Reading a Minibinder Interface Through Its Substitutions

The target is an HTH HARE-type domain-containing protein from the Bacteroidota/Chlorobiota group: MKDTKIQTLHPDADKINKLISLEKYEVIRSAILDILQKGPLSHTDLMEAIHQHIHGHFSGNAQWYGETVKLDLEARNVIQRSKAKPPLYSLVSIG

The starting design is a 66-residue minibinder: SEEDDEGLTPEQKENNRALRKKIVAILKKSKDLDRAIADAFFLVNEKGGSSGLYNWTIAYARKLEQ

Computed backbone of the complex, before any changes:
């Protein structure tokens, strides 16, 4: 179908994230939201969960796209990381 | 030559070996391991590293978290 792209965001002001397929962005975004709905995860646990969640259903490297979209959602305040050690990622709560 | 390097040219194998060294440096020098993992992933993609390096990077980062 259409090859629409999205310019993803980076939470660090001096860095530029990647231009990727909107279709792939949406697949990874949905996976991250589904995963984190179950509770907070460290960075490495989140990357592994994304890989297992969409492995075999995704044309491309799930880990690279997972990282790219995770950064975007962080920059957009859809997800946040805690001050814990290691930091834990969670959905931004409205209330 | 490692099993995950099978079918790669000598240049690709050398590239992967050089990338593993750079990844370790990025992760160990970082004050923010989460951003270092992202930097390492982008370096692998930019320099044409094999997809196995992403999992390798995660495995190494998990050791540093302990």
């Amino acid at each position: 179908m259409k090859d629409t792209k999205i310019q993803t965001l980076h939470p660090d002001a001096d860095k530029i994230n990647k231009l990727i397929s909107l279709e792939k962005y949406e697949v990874i975004r949905s996976a991250i939201l589904d995963i984190l709905q179950k509770g907070p995860l460290s960075h490495t646990d989140l990357m592994e969960a994304i890989h297992q969640h969409i492995h075999g259903h995704f044309s491309g490297n799930a880990q690279w796209y997972g990282e790219t979209v995770k950064l975007d959602l962080e920059a957009r305040n859809v997800i946040q990381r805690s001050k814990a050690k290691p930091p834990l990622y969670s959905l931004v709560s409205i209330g | 030559s490692e099993e995950d390097d099978e079918g790669l040219t000598p240049e690709q194998k050398e590239n992967n070996r050089a990338l593993r060294k750079k990844i370790v440096a990025i992760l160990k020098k970082s004050k923010d391991l989460d951003r270092a993992i992202a930097d390492a992933f982008f370096l692998v993609n930019e320099k044409g590293g094999s997809s196995g390096l992403y999992n390798w990077t995660i495995a190494y980062a998990r050791k540093l978290e302990q």

The binder's second and third helices lie against a largely helical site on the target. It offers nonpolar surface at Met47, Trp64 and Leu71, acidic groups such as Asp45, Glu48 and Glu67, and basic ones such as Lys15, Lys18 and Arg81. Every structure and every effect on binding here is predicted by computation, not measured.

Substitutions are always made in the binder, and each variant is compared with the current lead, initially the starting design.

Problem. The binder's Asp39 forms a salt bridge with the target's Lys15, and its Phe41 packs against the target's Met47, Gln63 and Glu67. Before I order glutamate in place of both, tell me: does it hurt predicted binding?

Solution. Yes, predicted binding suffers badly. Glu39 loses the bridge, while Glu41 hydrogen-bonds to the target's His43 but sits near its Glu67. Lost packing and repulsion between acids probably both contribute. We keep the starting design.

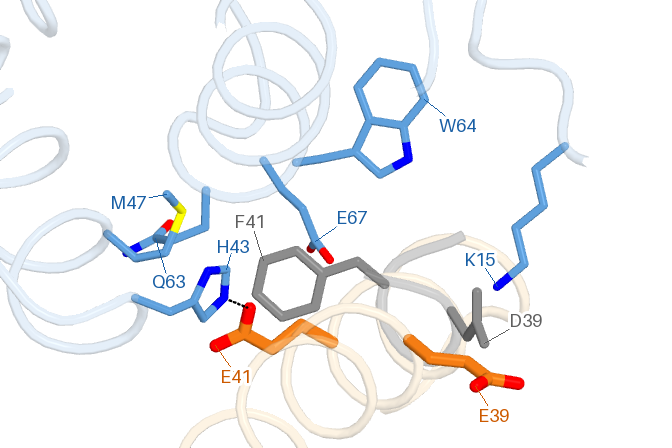
Glutamate in place of Asp39 and Phe41, with old side chains gray, new ones orange, and target residues including Lys15, His43 and Glu67 blue. Throughout, dashed lines are the polar contacts of just the one model drawn; the text counts only contacts that most of the models share.

Problem. In the third helix, Arg62 packs on the target's Thr44 and pairs with its Asp45, while Glu65 rests on its Pro86. True or false: lysine in place of Arg62, with glutamine in place of Glu65, strengthens predicted binding.

Solution. True, predicted binding improves. Lys62 keeps arginine's contacts, and Gln65 only brushes the target's Thr44 and Pro86. Removing a negative charge near an acidic patch may help, but we cannot divide the credit. This variant becomes the current lead.

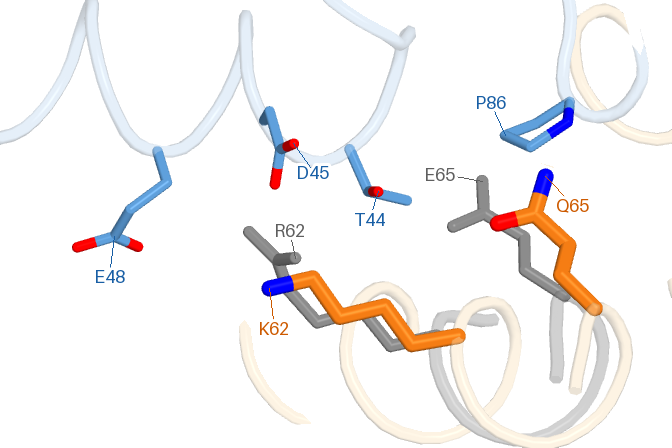
Lysine in place of Arg62 and glutamine in place of Glu65, beside the target's Thr44, Asp45, Glu48 and Pro86.

Problem. Thr57, also in the third helix, makes no steady contact with the target. Judge the variant with isoleucine in place of Thr57: does predicted binding drop?

Solution. No, it climbs in the prediction. Ile57 has no steady contact either, so the interface offers no direct explanation; perhaps isoleucine steadies the helix. This becomes the current lead, carrying Ile57, Lys62 and Gln65.

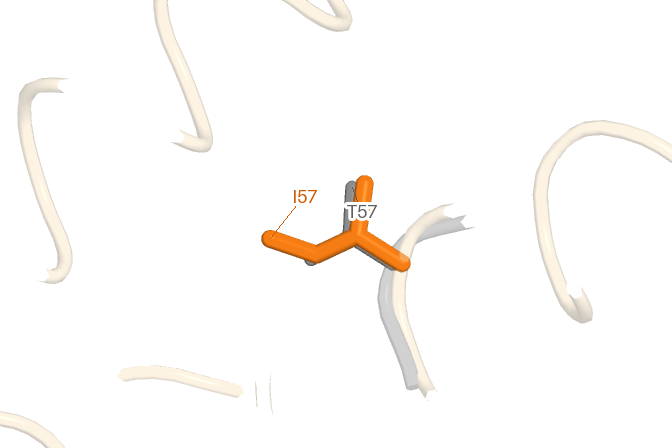
Isoleucine in place of Thr57, with no target residue close enough to draw.

Problem. Thr9 lies in a loop without steady target contact, and Asn45, in the second helix, packs on the target's Trp64. With serine in place of Thr9 and methionine in place of Asn45, would you expect the binder to attach better?

Solution. No, it is predicted to attach about as before. Met45 adds contact with the target's Asn61, but the binder's Glu46 loses a salt bridge to the target's Lys18, so the changes may cancel. The current lead stays.

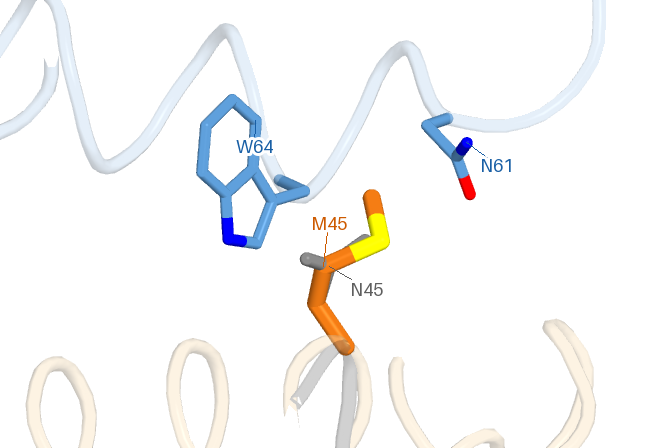
Methionine in place of Asn45, beside the target's Asn61 and Trp64.

Problem. Asn55 hydrogen-bonds to the target's Gln63. Before I order lysine in place of Asn55, together with methionine in place of Asn45 against the target's Trp64, tell me: does predicted binding suffer?

Solution. No, the prediction is essentially neutral. Met45 stays on Trp64, and Lys55 merely grazes Gln63, suggesting that this hydrogen bond is dispensable. Neither substitution is kept.

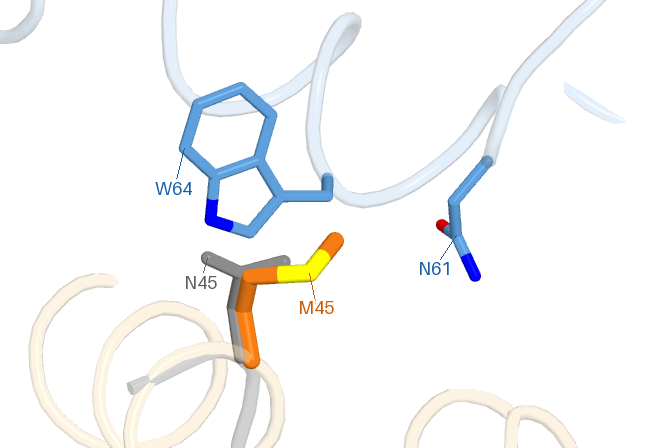
Methionine in place of Asn45, near the target's Asn61 and Trp64.

Problem. In the current lead, Ile58 packs on the target's Thr44 and Glu48, while Lys62 touches Thr44 and bridges to the target's Asp45 and Glu48. True or false: valine in place of Ile58, with serine in place of Lys62, strengthens predicted binding.

Solution. False; predicted binding gets much weaker, and we discard the variant. Val58 reaches only Thr44, and Ser62 forms no salt bridge. A short, neutral side chain probably cannot serve this acidic patch, though the smaller valine may share the blame.

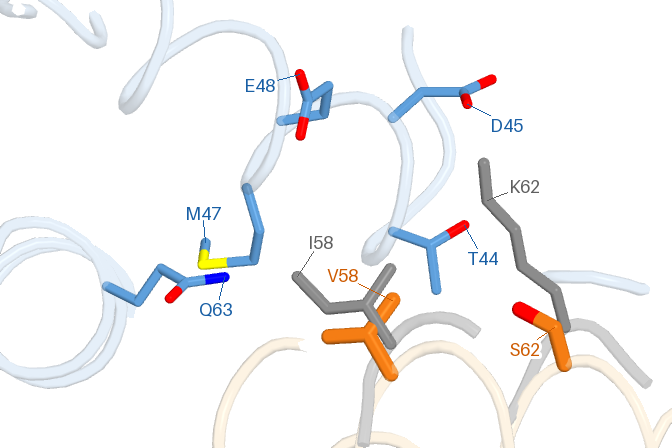
Valine in place of Ile58 and serine in place of Lys62, facing the target's Thr44, Asp45 and Glu48.

Problem. Return to Asn45 and its contact with the target's Trp64. Judge methionine in place of Asn45 on its own: does predicted binding drop?

Solution. No, it holds steady in the prediction. Met45 touches the target's Asn61 and Trp64, while the binder's Glu46 and Gln65 lose their contacts. A greasier side chain here apparently brings no net benefit, so the current lead stays.

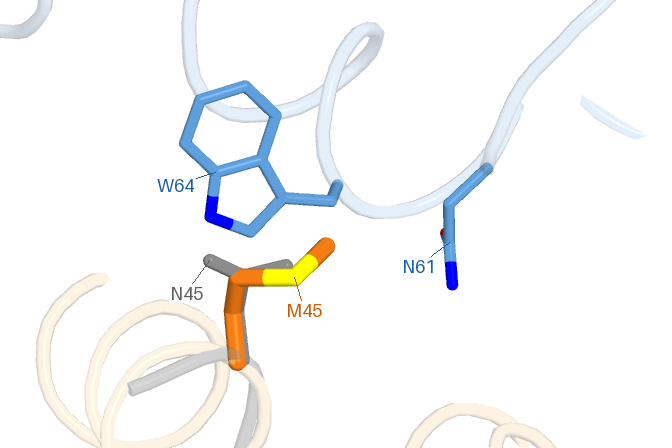
Methionine alone in place of Asn45, with the target's Asn61 and Trp64.

Problem. In the second helix, Ile37 packs on the target's His43, and Phe41 on its Gln63 and Glu67. With threonine in place of Ile37 and tyrosine in place of Phe41, is the binder expected to attach better?

Solution. No, predicted attachment is about as before. Both keep their partners, although the binder's Asp34 loses a backbone hydrogen bond to His43. Tyrosine preserves the aromatic ring, which may explain why it is tolerated. Neither is carried forward.

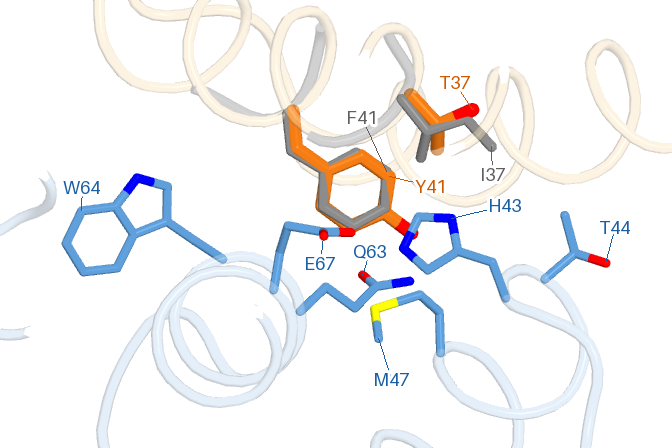
Threonine in place of Ile37 and tyrosine in place of Phe41, near the target's His43, Gln63 and Glu67.

Problem. Ala40, in the second helix, has no steady target contact, whereas Asn45 touches the target's Trp64. Before I order serine in place of Ala40 and methionine in place of Asn45, tell me: does this hurt predicted binding?

Solution. No, the computed effect is essentially neutral. Ser40 makes no steady contact, and Met45 again reaches the target's Asn61 as the Glu46 bridge disappears. The current lead stands.

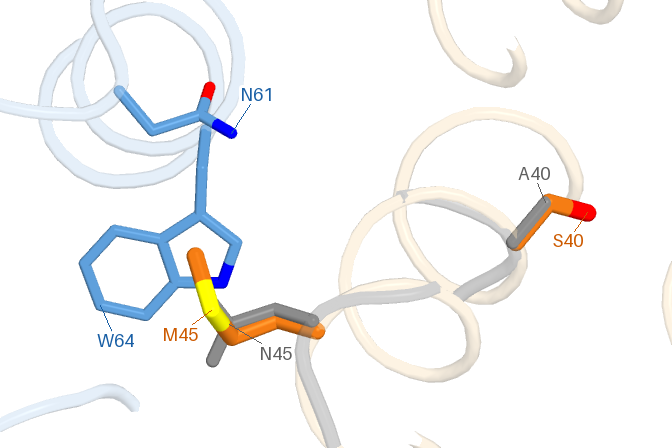
Serine in place of Ala40 and methionine in place of Asn45, with the target's Asn61 and Trp64.

Problem. Ser30 is a loop residue with no steady target contact. True or false: alanine in place of Ser30, with methionine in place of Asn45 beside the target's Trp64, strengthens predicted binding.

Solution. False; predicted binding is essentially unchanged. Ala30 gains no contact, and Met45 behaves as it does alone, so the loop substitution seems to matter little. We keep neither.

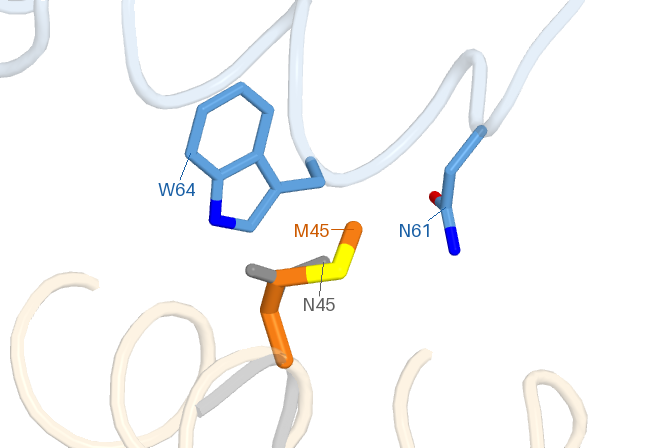
Methionine in place of Asn45, next to the target's Asn61 and Trp64.

Problem. In the third helix, Tyr54 packs on the target's Asn61 and Gln63, and Ala61 just grazes its Thr44. Judge aspartate in place of Tyr54 with histidine in place of Ala61: does predicted binding drop?

Solution. Yes, it drops sharply in the prediction. Asp54 hardly reaches the target's Asn61, and His61 only skims its His43 and Thr44. Losing the ring's broad packing surface is a likely cause, though histidine may contribute. The current lead stays.

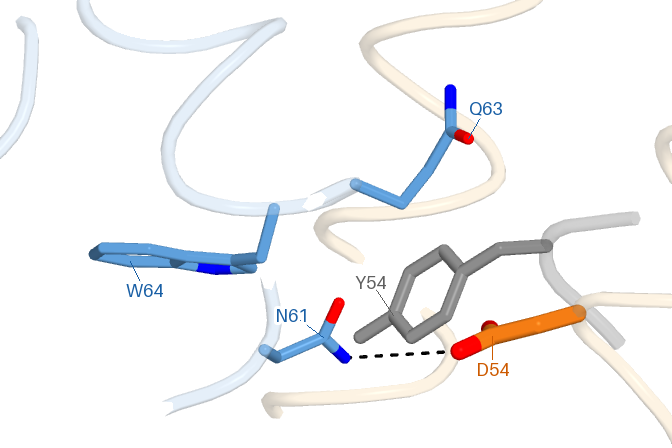
Aspartate in place of Tyr54, near the target's Asn61, Gln63 and Trp64.

Problem. Asp34 packs and hydrogen-bonds with the target's His43 and Tyr89 and pairs with its Arg81. Phe42 nestles among the target's Lys18, Trp64, Glu67, Thr68 and Leu71. With glutamate in place of Asp34 and valine in place of Phe42, should we predict better attachment?

Solution. No, it is predicted to attach less well. Glu34 keeps most of aspartate's contacts and adds the target's Pro87, but loses the hydrogen bond to Tyr89. Val42 loses all steady contact, making its short reach the likelier cause. Both are dropped.

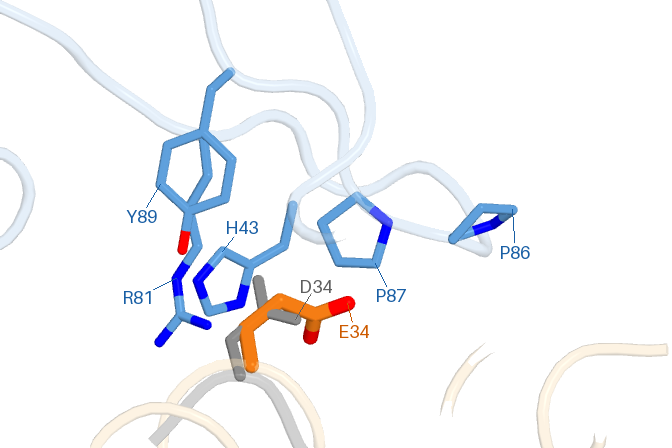
Glutamate in place of Asp34, among the target's His43, Arg81, Pro87 and Tyr89.

Problem. Asn45 lies on the target's Trp64, and Gln65 on its Pro86. Before I order tyrosine in place of Asn45 and methionine in place of Gln65, tell me: is binding expected to suffer?

Solution. No, the prediction is essentially neutral. Both contacts persist, and Met65 also packs on the target's Thr44. These positions seem to accept nonpolar bulk without rewarding it, and the current lead remains.

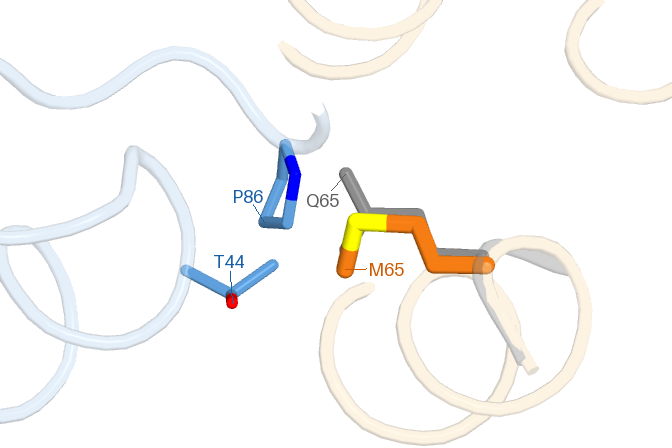
Methionine in place of Gln65, beside the target's Thr44 and Pro86.

Problem. Glu14, in the first helix, has no steady target contact, while Gln65 touches the target's Pro86. True or false: arginine in place of Glu14, with glutamate in place of Gln65, strengthens predicted binding.

Solution. False; predicted binding barely changes, and neither is kept. Arg14 makes no steady contact, while Glu65 keeps Pro86 and hydrogen-bonds to the target's Thr44. Since the original glutamate returns harmlessly, the earlier gain may owe more to Lys62, unless Arg14 masks a loss.

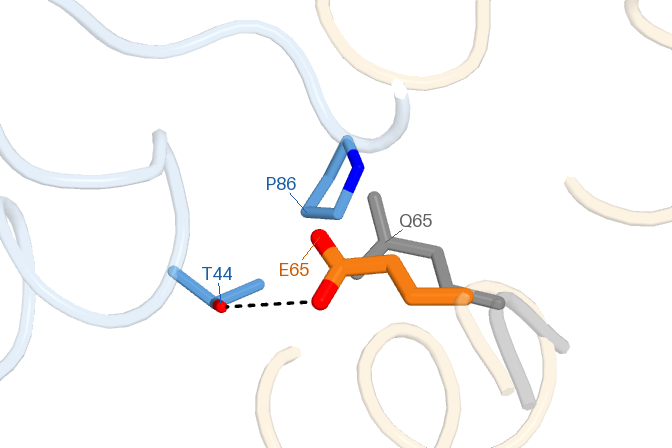
Glutamate in place of Gln65, beside the target's Thr44 and Pro86.

Problem. Asp32, in the loop before the second helix, pairs with the target's Arg81, and Glu46 with its Lys18. Judge tyrosine in place of Asp32 with arginine in place of Glu46: does predicted binding drop?

Solution. Yes, the predicted drop is large, and no reliable bound arrangement emerges. Other variants lose the Glu46 bridge harmlessly, so suspicion falls on removing Asp32 or on setting arginine against Lys18. The current lead stays.

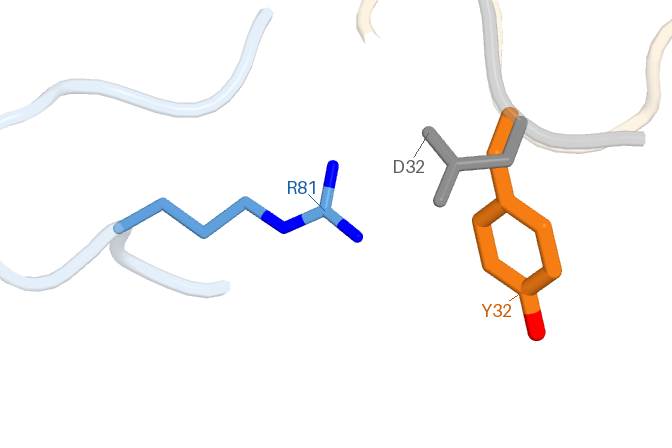
Tyrosine in place of Asp32 near the target's Arg81, with the variant laid onto the current lead's pose.

Problem. Recall that Phe42 packs against the target's Lys18, Trp64, Glu67, Thr68 and Leu71. With methionine in place of Phe42, is the binder expected to attach better?

Solution. No, predicted attachment is about as before, so phenylalanine stays. Met42 retains all those partners except Leu71. Set beside valine, this suggests that the position needs nonpolar reach more than a ring.

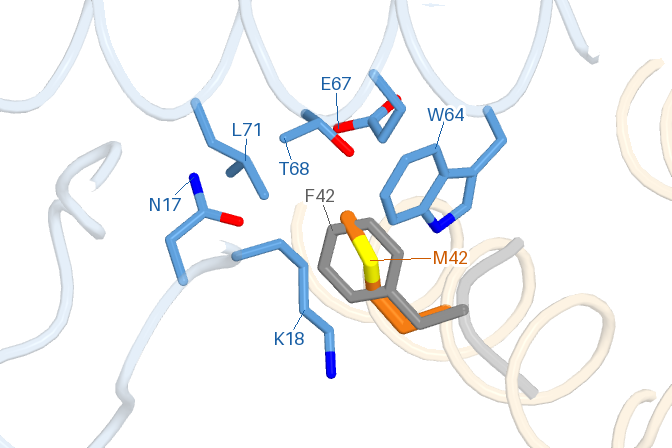
Methionine in place of Phe42, among the target's Lys18, Trp64, Glu67, Thr68 and Leu71.

Problem. Tyr54 rests against the target's Asn61 and Gln63. Before I order lysine in place of Tyr54, tell me: does it hurt predicted binding?

Solution. Yes, predicted binding suffers greatly, and tyrosine stays. Lys54 scarcely touches Asn61, and the neighboring Asn55 loses its hydrogen bond to the target's Gln63. Variants with either charge here fare badly, which points to lost ring packing.

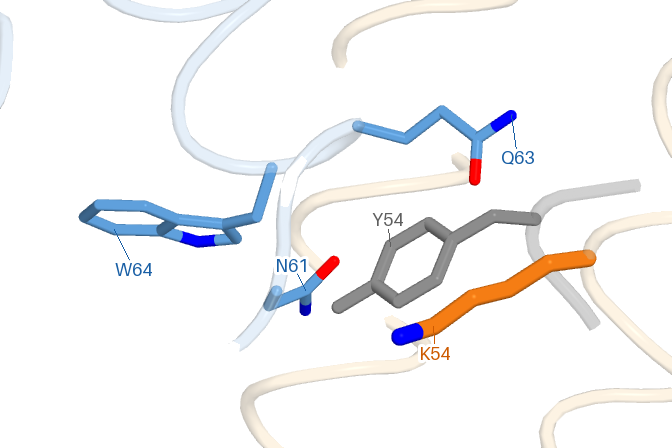
Lysine in place of Tyr54, near the target's Asn61, Gln63 and Trp64.

Problem. Arg35, early in the second helix, packs on the target's Pro11 and bridges to its Asp12 and Glu74, but lies near its positively charged Lys70 and Arg81. True or false: proline in place of Arg35 strengthens predicted binding.

Solution. False; predicted binding gets far weaker, with no trustworthy placement on the target. Proline cannot form those bridges and may also distort the backbone beside the binder's Asp34. We keep arginine.

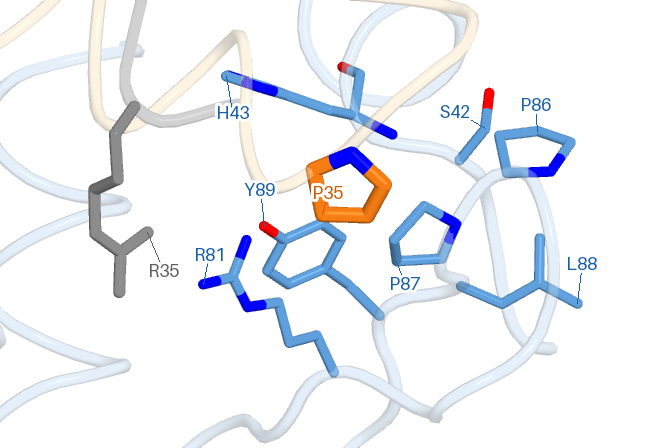
Proline in place of Arg35, laid onto the current lead's pose near the target's His43, Arg81 and Tyr89.

Problem. Tyr54 touches the target's Asn61 and Gln63, while Lys62 engages its Thr44, Asp45 and Glu48. Judge phenylalanine in place of Tyr54 with alanine in place of Lys62: does predicted binding drop?

Solution. Yes, it falls steeply in the prediction. Phe54 keeps its partners and adds the target's Trp64, whereas Ala62 has no steady contact. Together with the serine variant, this implicates the lost positive charge at 62, though neither isolates it. The current lead stays.

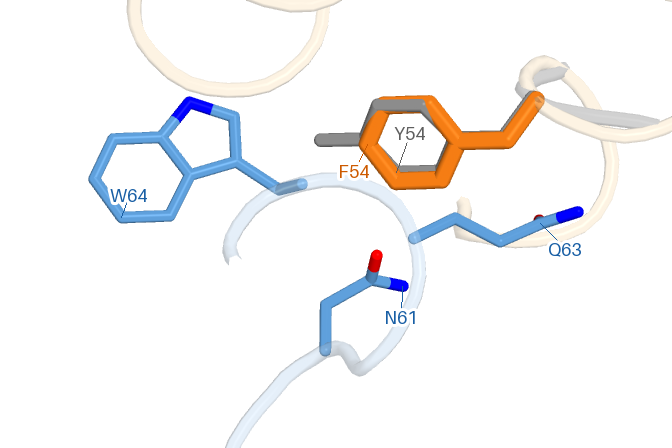
Phenylalanine in place of Tyr54, against the target's Asn61, Gln63 and Trp64.

The best design overall has isoleucine in place of Thr57, lysine in place of Arg62 and glutamine in place of Glu65. It is predicted to bind better than the starting design, with a confidently modelled interface.

Its sequence is: SEEDDEGLTPEQKENNRALRKKIVAILKKSKDLDRAIADAFFLVNEKGGSSGLYNWIIAYAKKLQQ

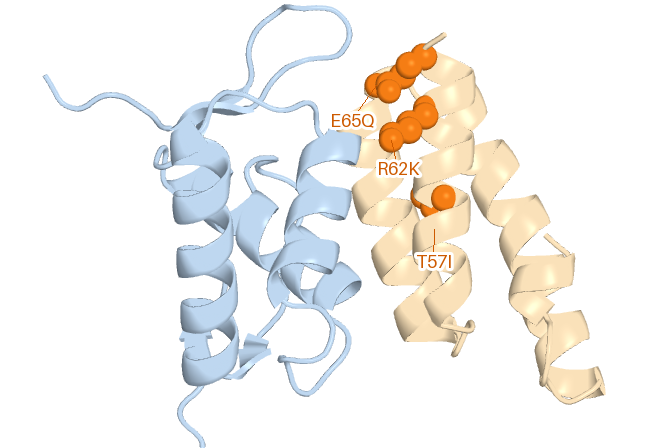
The final complex, with the target pale blue, the binder pale orange and the substituted side chains as orange spheres.

What does this target want from a binder? The predictions favor aromatic rings at binder positions 41 and 54, against the target's Gln63 and its neighbors, and a large nonpolar side chain at 42, against its Trp64. They favor a long, positive side chain at 62 for the target's Asp45 and Glu48, with isoleucine alongside at 58 and, for less clear reasons, at 57. They also support keeping acids at 32 and 34 opposite the target's Arg81, Asp39 opposite its Lys15, and Arg35 opposite its Asp12 and Glu74. Positions 45 and 65 appear permissive.

The predictions argue against charge at 54 and proline at 35. On the less certain evidence of paired substitutions, they also discourage an acid at 41, arginine at 46 and short side chains at 42 or 62.